# Nanobody variants against a Streptomyces anti-sigma factor antagonist

The target is an anti-sigma factor antagonist from Streptomyces.

Target sequence: MTAVPSVRRADDCGAWAVVILTGEVDLALAPALREIVDALIADGRARIVLDLEDVSFMDSSALGVLVYAMRQAEALGGALRLAGPCEQVRRMLELTGLDTVVQVFARVAAACDHPDL

Starting nanobody sequence: QVQLVESGGGMVQPGGSLRLSCAASGFTLSKYITSWVRRAPGKGPEWVSDIFLISTFLYYADSVKGRFTISRDNAKNTLYLQMNSLKPEDTALYYCVKHVFIDGRRELSWGQGTQVTVSS

Folding the sequences together gives this model.
């Protein structure tokens, strides 16, 4: 059984805004993710953690929104961090090289506790 | 020694086209994420486009989508930016940038920049 794809805000984790993604994240969900990112940027929230622990799949459309989010956050002096990617998602990050420009953590707590650089 | 040398800038009228080149030496361009970044007068840097390890995985800023095309020629170790339908707001110093990860920290290598001026 596959969880219904969704994007939602979670409680902040220190200075980091946390966004939870669930299920298969593809072209259908990408606009919702971009809308949440846009809202965070408009509110001046430039430190963003994407919680991927419940994500079963990401395609190139979803990864494109991650690059967009990273570029928007960095424009305000912040960063995008990723937490808990499954094997399929990790392979896509490695294939594209996105894991060399976005920090990837095993869990949200690790992403939030890591010092700014 | 890592070097990035941009060229192809110049003056052009609105609606015109230019192709920027970035010759890379001291490293293999295709092994790194590389980017075009521009700095307009009095403004901070704007990330225009990225090309990733898979050359079909690309990023464009909304302000240039549909008008600019990033590409890479691996045989010539050269990055390109084809700029069409140029607007005065595209006037900027355009830099080629290489991303590198050292001990978990992202570091950037910048070229010297090439000036693009779009005016009547």
């Amino acid at each position: 059984m596959t969880a219904v794809p969704s994007v939602r805000r979670a409680d902040d984790c220190g200075a980091w805004a946390v966004v939870i993604l669930t299920g298969e994240v593809d072209l259908a969900l990408a606009p919702a993710l971009r809308e949440i990112v846009d809202a965070l940027i408009a509110d001046g929230r430039a430190r963003i953690v994407l919680d991927l622990e419940d994500v079963s799949f990401m395609d190139s459309s979803a990864l494109g929104v991650l690059v967009y989010a990273m570029r928007q956050a960095e424009a305000l002096g912040g960063a995008l961090r990723l937490a808990g990617p499954c094997e399929q998602v990790r392979r896509m990050l490695e294939l594209t090289g996105l894991d060399t420009v976005v920090q990837v953590f095993a869990r949200v707590a690790a992403a939030c506790d890591h010092p700014d650089l | 020694q890592v070097q990035l040398v941009e060229s192809g800038g110049g003056m052009v009228q609105p609606g015109g086209s230019l192709r920027l080149s970035c010759a890379a030496s001291g490293f293999t361009l295709s092994k790194y994420i590389t980017s075009w970044v521009r700095r307009a007068p009095g403004k901070g840097p704007e990330w225009v486009s990225d090309i990733f390890l898979i050359s079909t995985f690309l990023y464009y800023a909304d302000s240039v989508k549909g008008r600019f095309t990033i590409s890479r020629d691996n045989a010539k170790n050269t990055l390109y930016l084809q700029m069409n339908s140029l607007k005065p707001e595209d006037t900027a110093l355009y830099y080629c940038v290489k991303h590198v990860f050292i001990d978990g920290r992202r570091e950037l290598s910048w070229g010297q920049g090439t000036q693009v001026t779009v005016s009547s």

Every structure and every effect described here comes from computational prediction, and none is measured.

## F57Q

Problem: Does F57Q help or hurt predicted binding?

Solution: It hurts badly compared with the template, the best design so far, which for now is the starting sequence. Phe57, in the binder's CDR2 loop, rests against the target's Leu63, Gly64, Val67 and Thr96. Glutamine keeps only Thr96, and the binder's nearby Tyr59 loses touch with target Tyr68 and Arg71. A polar amide seems a poor match for this largely nonpolar patch.

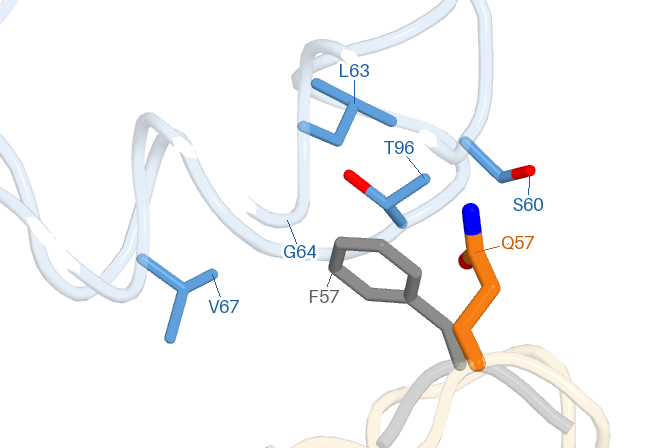
F57Q beside target Leu63, Gly64, Val67 and Thr96, with the old side chain in gray, the new one in orange and target residues in blue. Each close-up shows one of several predicted models, with close polar atoms joined by dashes; the text goes by what most predictions agree on, which may be fewer bonds.

## D50E

Problem: In which direction, if any, does predicted binding move for the D50E mutant?

Solution: It stays about level, and the template keeps Asp50. This CDR2 residue forms a salt bridge with the target's Arg71, and glutamate forms the same bridge. The site appears to tolerate a longer side chain when the negative charge is preserved.

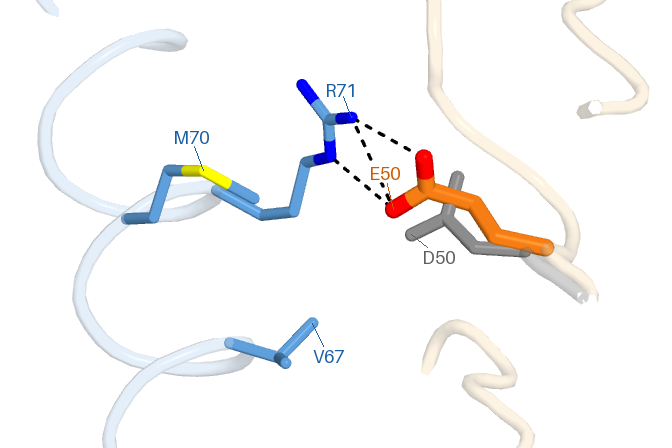
D50E with target Val67, Met70 and Arg71.

## R106L

Problem: What does R106L do to predicted affinity?

Solution: It leaves it essentially unchanged, so Arg106 stays in CDR3. The arginine makes a salt bridge with target Glu74 and both touches target Val101 and hydrogen-bonds to its backbone, but it also sits near the target's positive Arg71. Leucine only grazes target Thr100 and Val101. Relief from charge repulsion may offset the lost bonds.

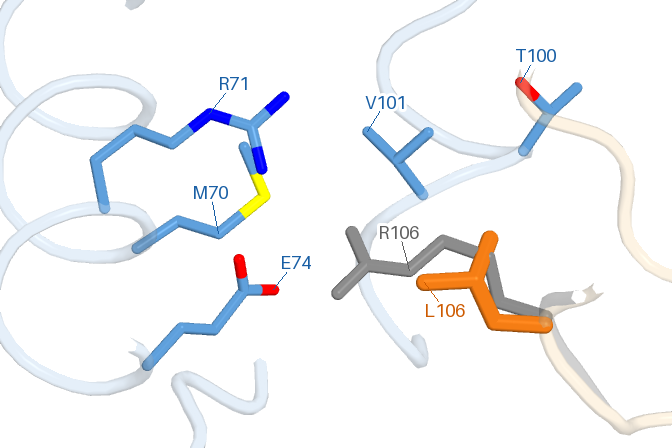
R106L with target Arg71, Glu74, Thr100 and Val101.

## L53P

Problem: Briefly, how does L53P affect modelled binding?

Solution: It impairs it severely. Leu53 in CDR2 lies against target Thr96 and Gly97 and shares a backbone hydrogen bond with Thr96. Proline merely brushes Thr96, and that bond disappears. Proline has no backbone NH and restricts the shape of a loop, either of which could account for the damage.

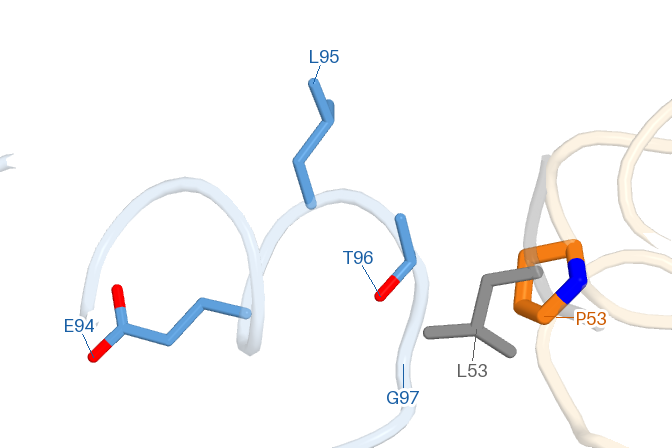
L53P with target Leu95, Thr96 and Gly97.

## F57H

Problem: True or false: is F57H predicted to cost the nanobody some of its binding?

Solution: True, and the predicted loss is large. Phenylalanine covers target Leu63, Gly64, Val67 and Thr96, whereas the histidine mutant cannot be placed reliably on the target. There are no new contacts to inspect, though a smaller, more polar ring plausibly suits this patch less well.

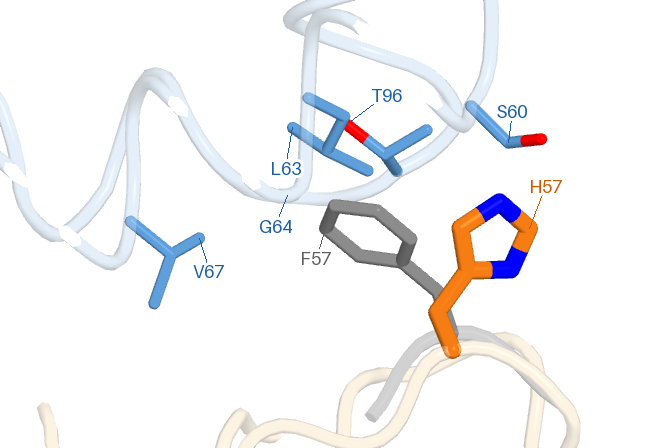
F57H with target Leu63, Gly64, Val67 and Thr96.

## F101L

Problem: What happens to affinity when F101L is introduced into the binder?

Solution: Predicted affinity rises, and this mutant becomes the template. The binder's Phe101, in CDR3, touches only target Thr100. Leucine keeps that contact, adds a backbone hydrogen bond to Thr100 and reaches target Val101, Val102 and Gln103. The binder's His99 also gains a hydrogen bond to target Arg71. The smaller side chain may let CDR3 settle closer to the surface.

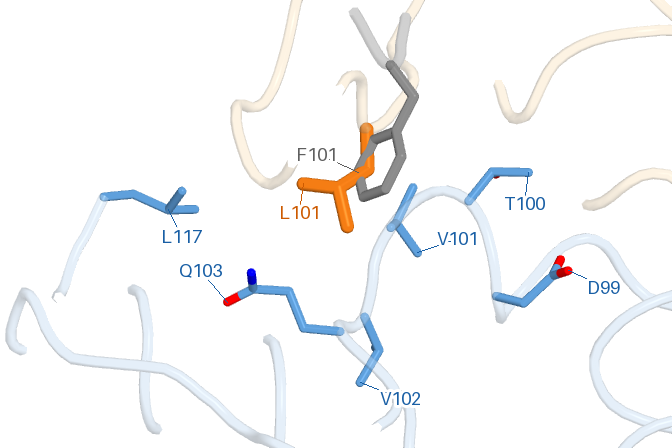
F101L with target Thr100, Val101, Val102 and Gln103.

## Y59E

Problem: Is Y59E expected to help binding or hurt it?

Solution: It is expected to hurt a great deal. Tyr59 in CDR2 lies across the target's Val67, Tyr68 and Arg71. Glutamate touches just Gly64 and Val67 and, despite its charge, forms no salt bridge with Arg71. Losing the ring's broad contact with the helix is the likely cost.

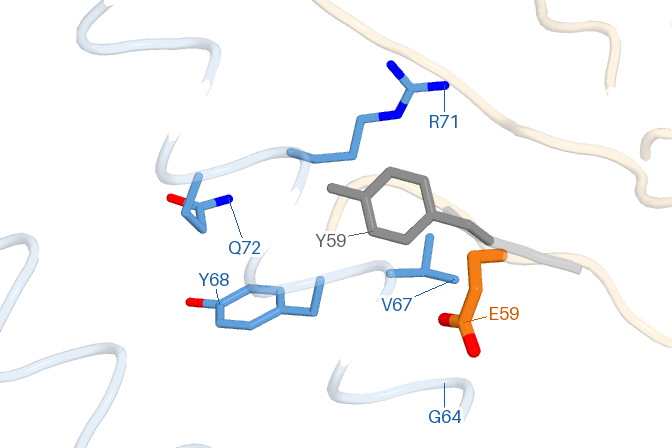
Y59E with target Gly64, Val67, Tyr68 and Arg71.

## H99Y

Problem: Which way, if at all, does computed binding shift for the H99Y mutant?

Solution: Downward, so the template keeps His99. This CDR3 residue hydrogen-bonds to target Arg71 and leans on target Val101. Tyrosine does both as well, so the contacts do not explain the decline, although its extra bulk may be harder to accommodate.

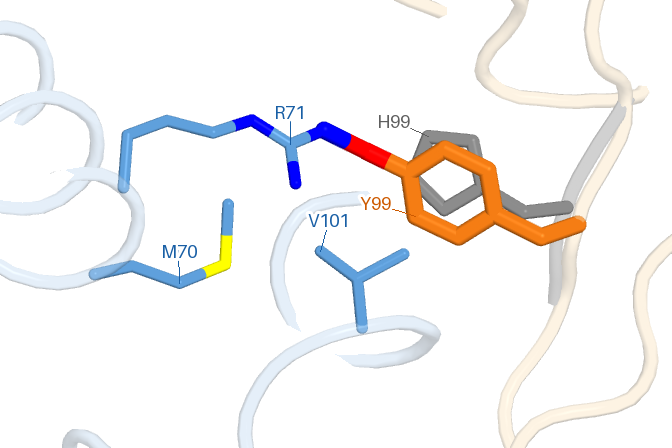
H99Y with target Met70, Arg71 and Val101.

## I33V

Problem: What does I33V do to modelled affinity?

Solution: It raises it, and the change joins F101L in the template. Isoleucine and valine at this CDR1 position both sit against target Gly97 and Val101, while the binder's Leu101 actually loses its contact with target Val101. The contacts offer no clear reason for the gain. One possibility is that a side chain shorter by one carbon fits more comfortably.

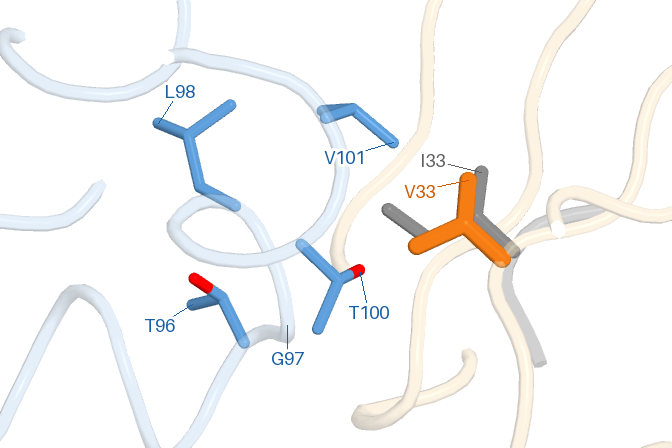
I33V with target Gly97, Leu98 and Val101.

## F52Q

Problem: In short, what does F52Q mean for binding?

Solution: It greatly impairs predicted binding. Phe52 in CDR2 nestles among the target's Val67, Thr96 and Leu98. With glutamine, no dependable arrangement of the complex emerges. The old contacts suggest that the ring supplies hydrophobic packing that a polar side chain cannot replace.

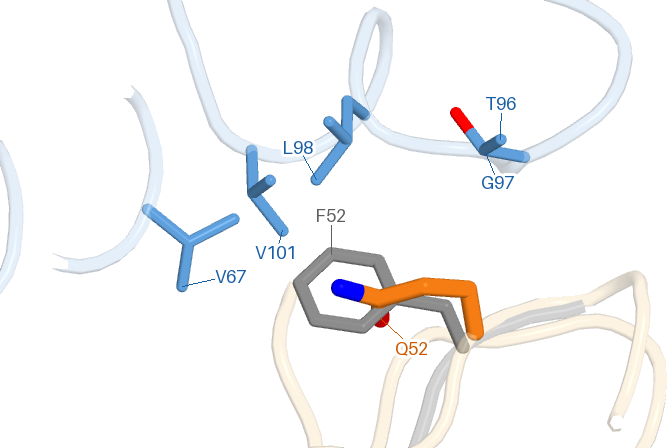
F52Q with target Val67, Thr96 and Leu98.

## F57S

Problem: True or false: would F57S give up some predicted binding?

Solution: True, it gives up a lot. Where phenylalanine spans target Leu63, Gly64, Val67 and Thr96, serine makes only glancing contact with Ser60, Leu63 and Thr96. The binder's Phe52 and Tyr59 pick up target Leu63 and Gly64, respectively, but Tyr59 loses Arg71. Serine is probably too small and polar to cover the patch.

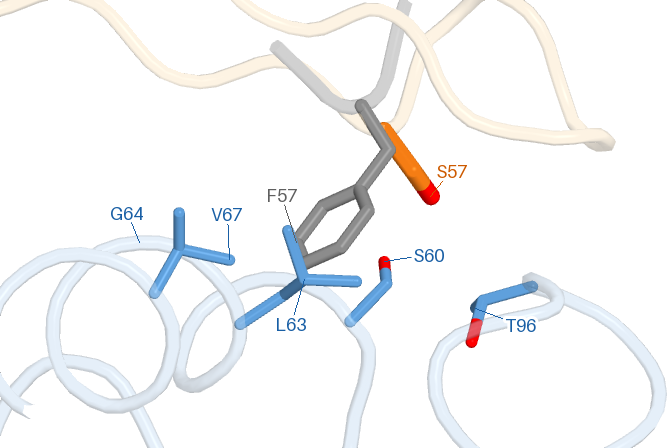
F57S with target Ser60, Leu63, Val67 and Thr96.

## V33R

Problem: What happens to affinity when the binder carries V33R?

Solution: Predicted affinity falls sharply, and Val33 stays. Valine fits against target Gly97 and Val101, but the arginine mutant yields no trustworthy bound structure. A long, charged side chain probably has trouble occupying a spot that suits a compact, nonpolar one.

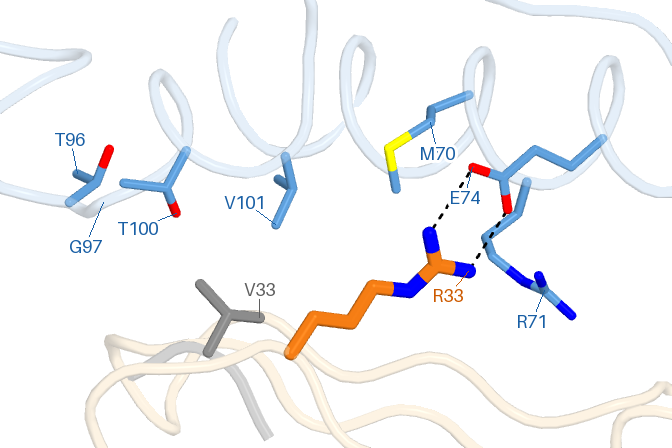
V33R with target Arg71, Glu74, Gly97 and Val101.

## Y59H

Problem: Does Y59H help or hurt computed binding?

Solution: Neither, and the template retains Tyr59. Histidine touches the same target residues as tyrosine: Val67, Tyr68 and Arg71. Set beside the glutamate result, this suggests that a flat ring along the helix matters more than the tyrosine hydroxyl.

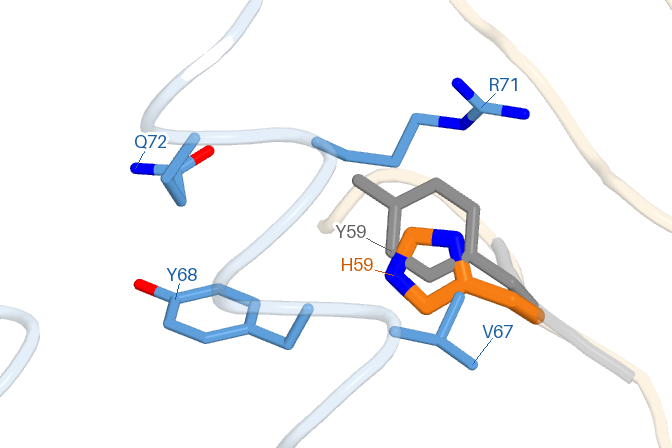
Y59H with target Val67, Tyr68 and Arg71.

## D50T

Problem: For the D50T mutant, what is the direction of any shift in predicted binding?

Solution: Steeply downward. The salt bridge from Asp50 to target Arg71 vanishes, and threonine finds no lasting partner. The binder's Phe57 also loses target Gly64 and Val67, and its Tyr59 loses Arg71. Since glutamate is tolerated here, the negative charge appears to be what counts, perhaps also by holding CDR2 in position.

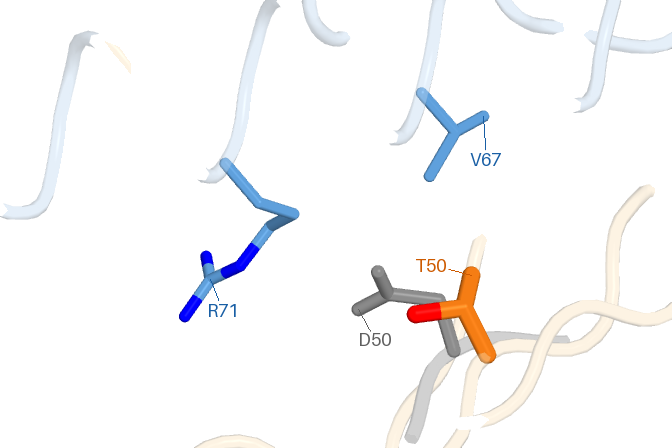
D50T with target Val67 and Arg71.

## H99D

Problem: What does H99D do to expected affinity?

Solution: It raises it, and the change enters the template alongside I33V and F101L. The hydrogen bond from the binder's His99 to target Arg71 gives way to a salt bridge, while contact with target Val101 remains. The binder's Leu101 also gains contacts with target Val101 and Val102. Arg71 now pairs with both Asp50 and Asp99 of the binder, a charge match that plausibly explains the gain.

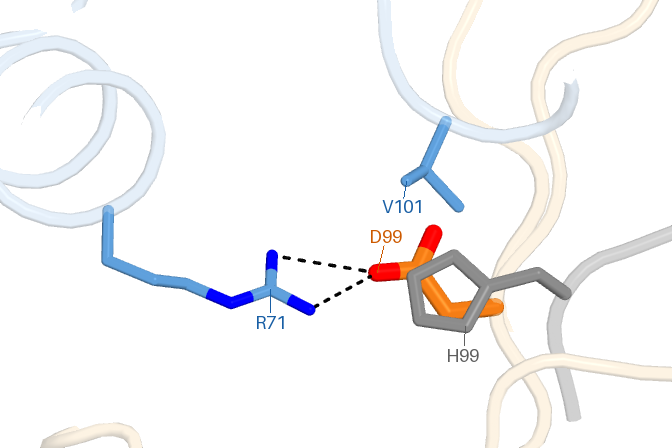
H99D with target Arg71 and Val101.

## F57N

Problem: How does F57N affect predicted binding?

Solution: It impairs it. Asparagine holds none of phenylalanine's contacts with target Leu63, Gly64, Val67 and Thr96 and makes no stable new ones. The binder's Ile54 also lets go of target Leu95. As with glutamine and serine, a polar side chain seems unable to cover this surface.

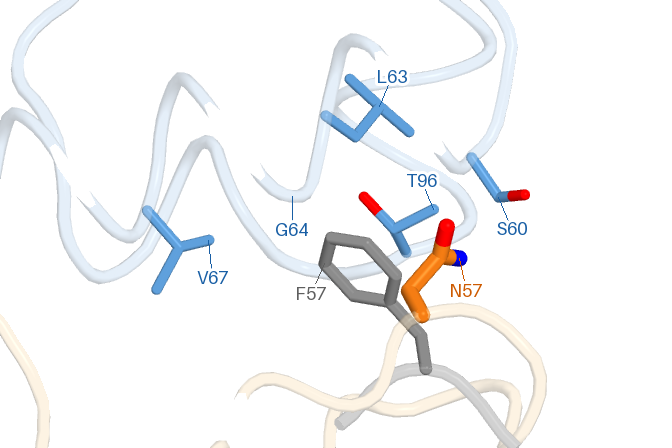
F57N with target Leu63, Gly64, Val67 and Thr96.

## F57H on the current template

Problem: True or false: with I33V, H99D and F101L in place, would F57H cost some binding?

Solution: True, predicted binding drops, though less steeply than on the starting template. This time histidine can be placed, and it keeps target Leu63 and Thr96 while losing Gly64 and Val67. A ring alone is apparently not enough at binder position 57.

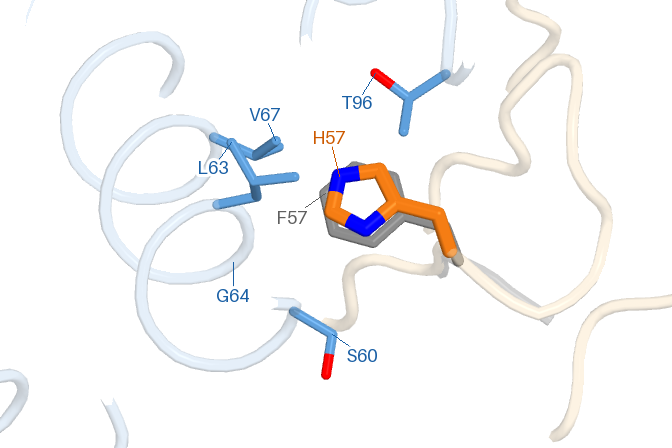
F57H with target Ser60, Leu63, Gly64, Val67 and Thr96.

## F57L

Problem: What happens to affinity when F57L goes into the binder?

Solution: Predicted affinity holds about steady, and the template keeps Phe57. Leucine loses target Gly64 but preserves Leu63, Val67 and Thr96, and the binder's Phe52 gains target Val101. Compared with the polar replacements, this suggests that the position needs hydrophobic bulk, which does not have to be aromatic.

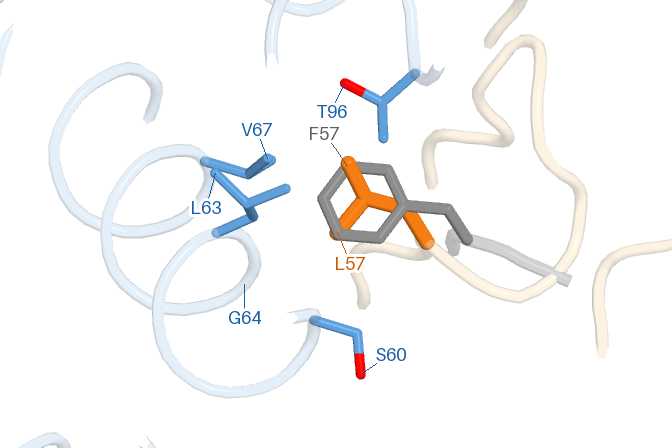
F57L with target Leu63, Gly64, Val67 and Thr96.

## R106Y

Problem: Does R106Y help or hurt modelled binding?

Solution: It hurts severely, so Arg106 stays. Tyrosine still touches target Glu74 and bonds to the backbone of target Val101, but the salt bridge to Glu74 becomes a hydrogen bond. Lost charge is an incomplete explanation, because leucine is tolerated here on the starting template. The rigid ring may fit poorly, or arginine may matter more now that the binder carries Asp99. The contacts do not settle it.

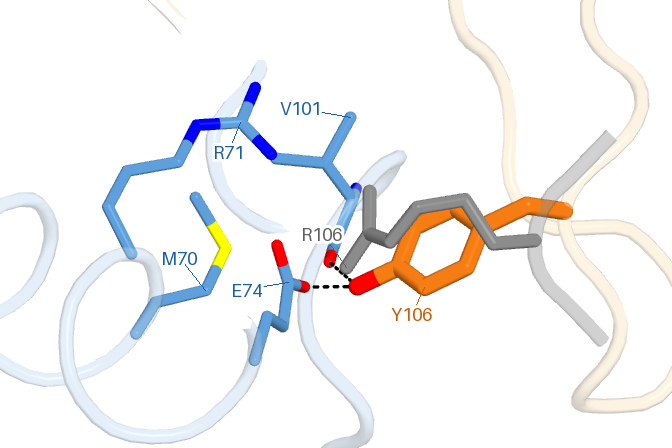
R106Y with target Met70, Arg71, Glu74 and Val101.

## The design with I33V, H99D and F101L

The best design of the series carries I33V, H99D and F101L. It is predicted to bind far better than the starting nanobody, and its interface is modelled with confidence.

Final sequence: QVQLVESGGGMVQPGGSLRLSCAASGFTLSKYVTSWVRRAPGKGPEWVSDIFLISTFLYYADSVKGRFTISRDNAKNTLYLQMNSLKPEDTALYYCVKDVLIDGRRELSWGQGTQVTVSS

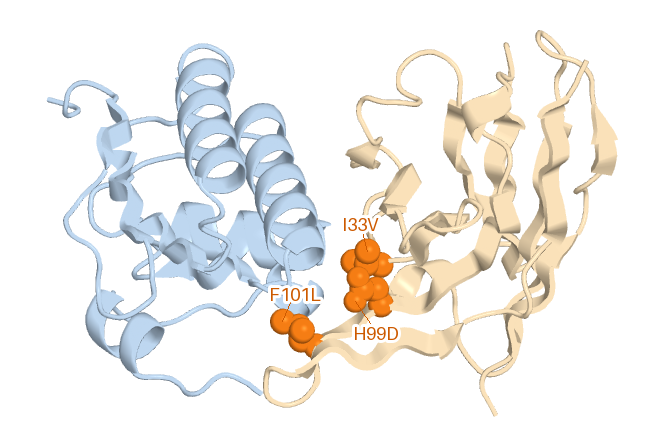
The whole final complex, with the target in pale blue, the binder in pale orange and the side chains changed by I33V, H99D and F101L as orange spheres.

## What this target wants from a binder

The predictions favor a hydrophobic CDR2 face against the target's Leu63, Val67, Thr96 and Leu98. On the binder, that means phenylalanine at 52, phenylalanine or leucine at 57, and a ring such as tyrosine or histidine at 59. They also favor keeping the binder's Leu53 and its backbone hydrogen bond to target Thr96.

Around the target's Arg71, they favor negative charge: aspartate or glutamate at binder position 50, and aspartate at 99. Along the target's stretch from Gly97 to Gln103, modest nonpolar side chains do best, with valine at binder position 33 and leucine at 101. Arginine is the best-supported choice at 106, opposite target Glu74, although leucine matches it on the starting template.

The predictions argue against polar replacements at binder positions 52 and 57, proline at 53, glutamate at 59 and loss of the charge at 50. Bulky side chains also need care, since arginine at 33 and tyrosine at 99 or 106 all lower predicted binding, even though the tyrosines keep much the same partners.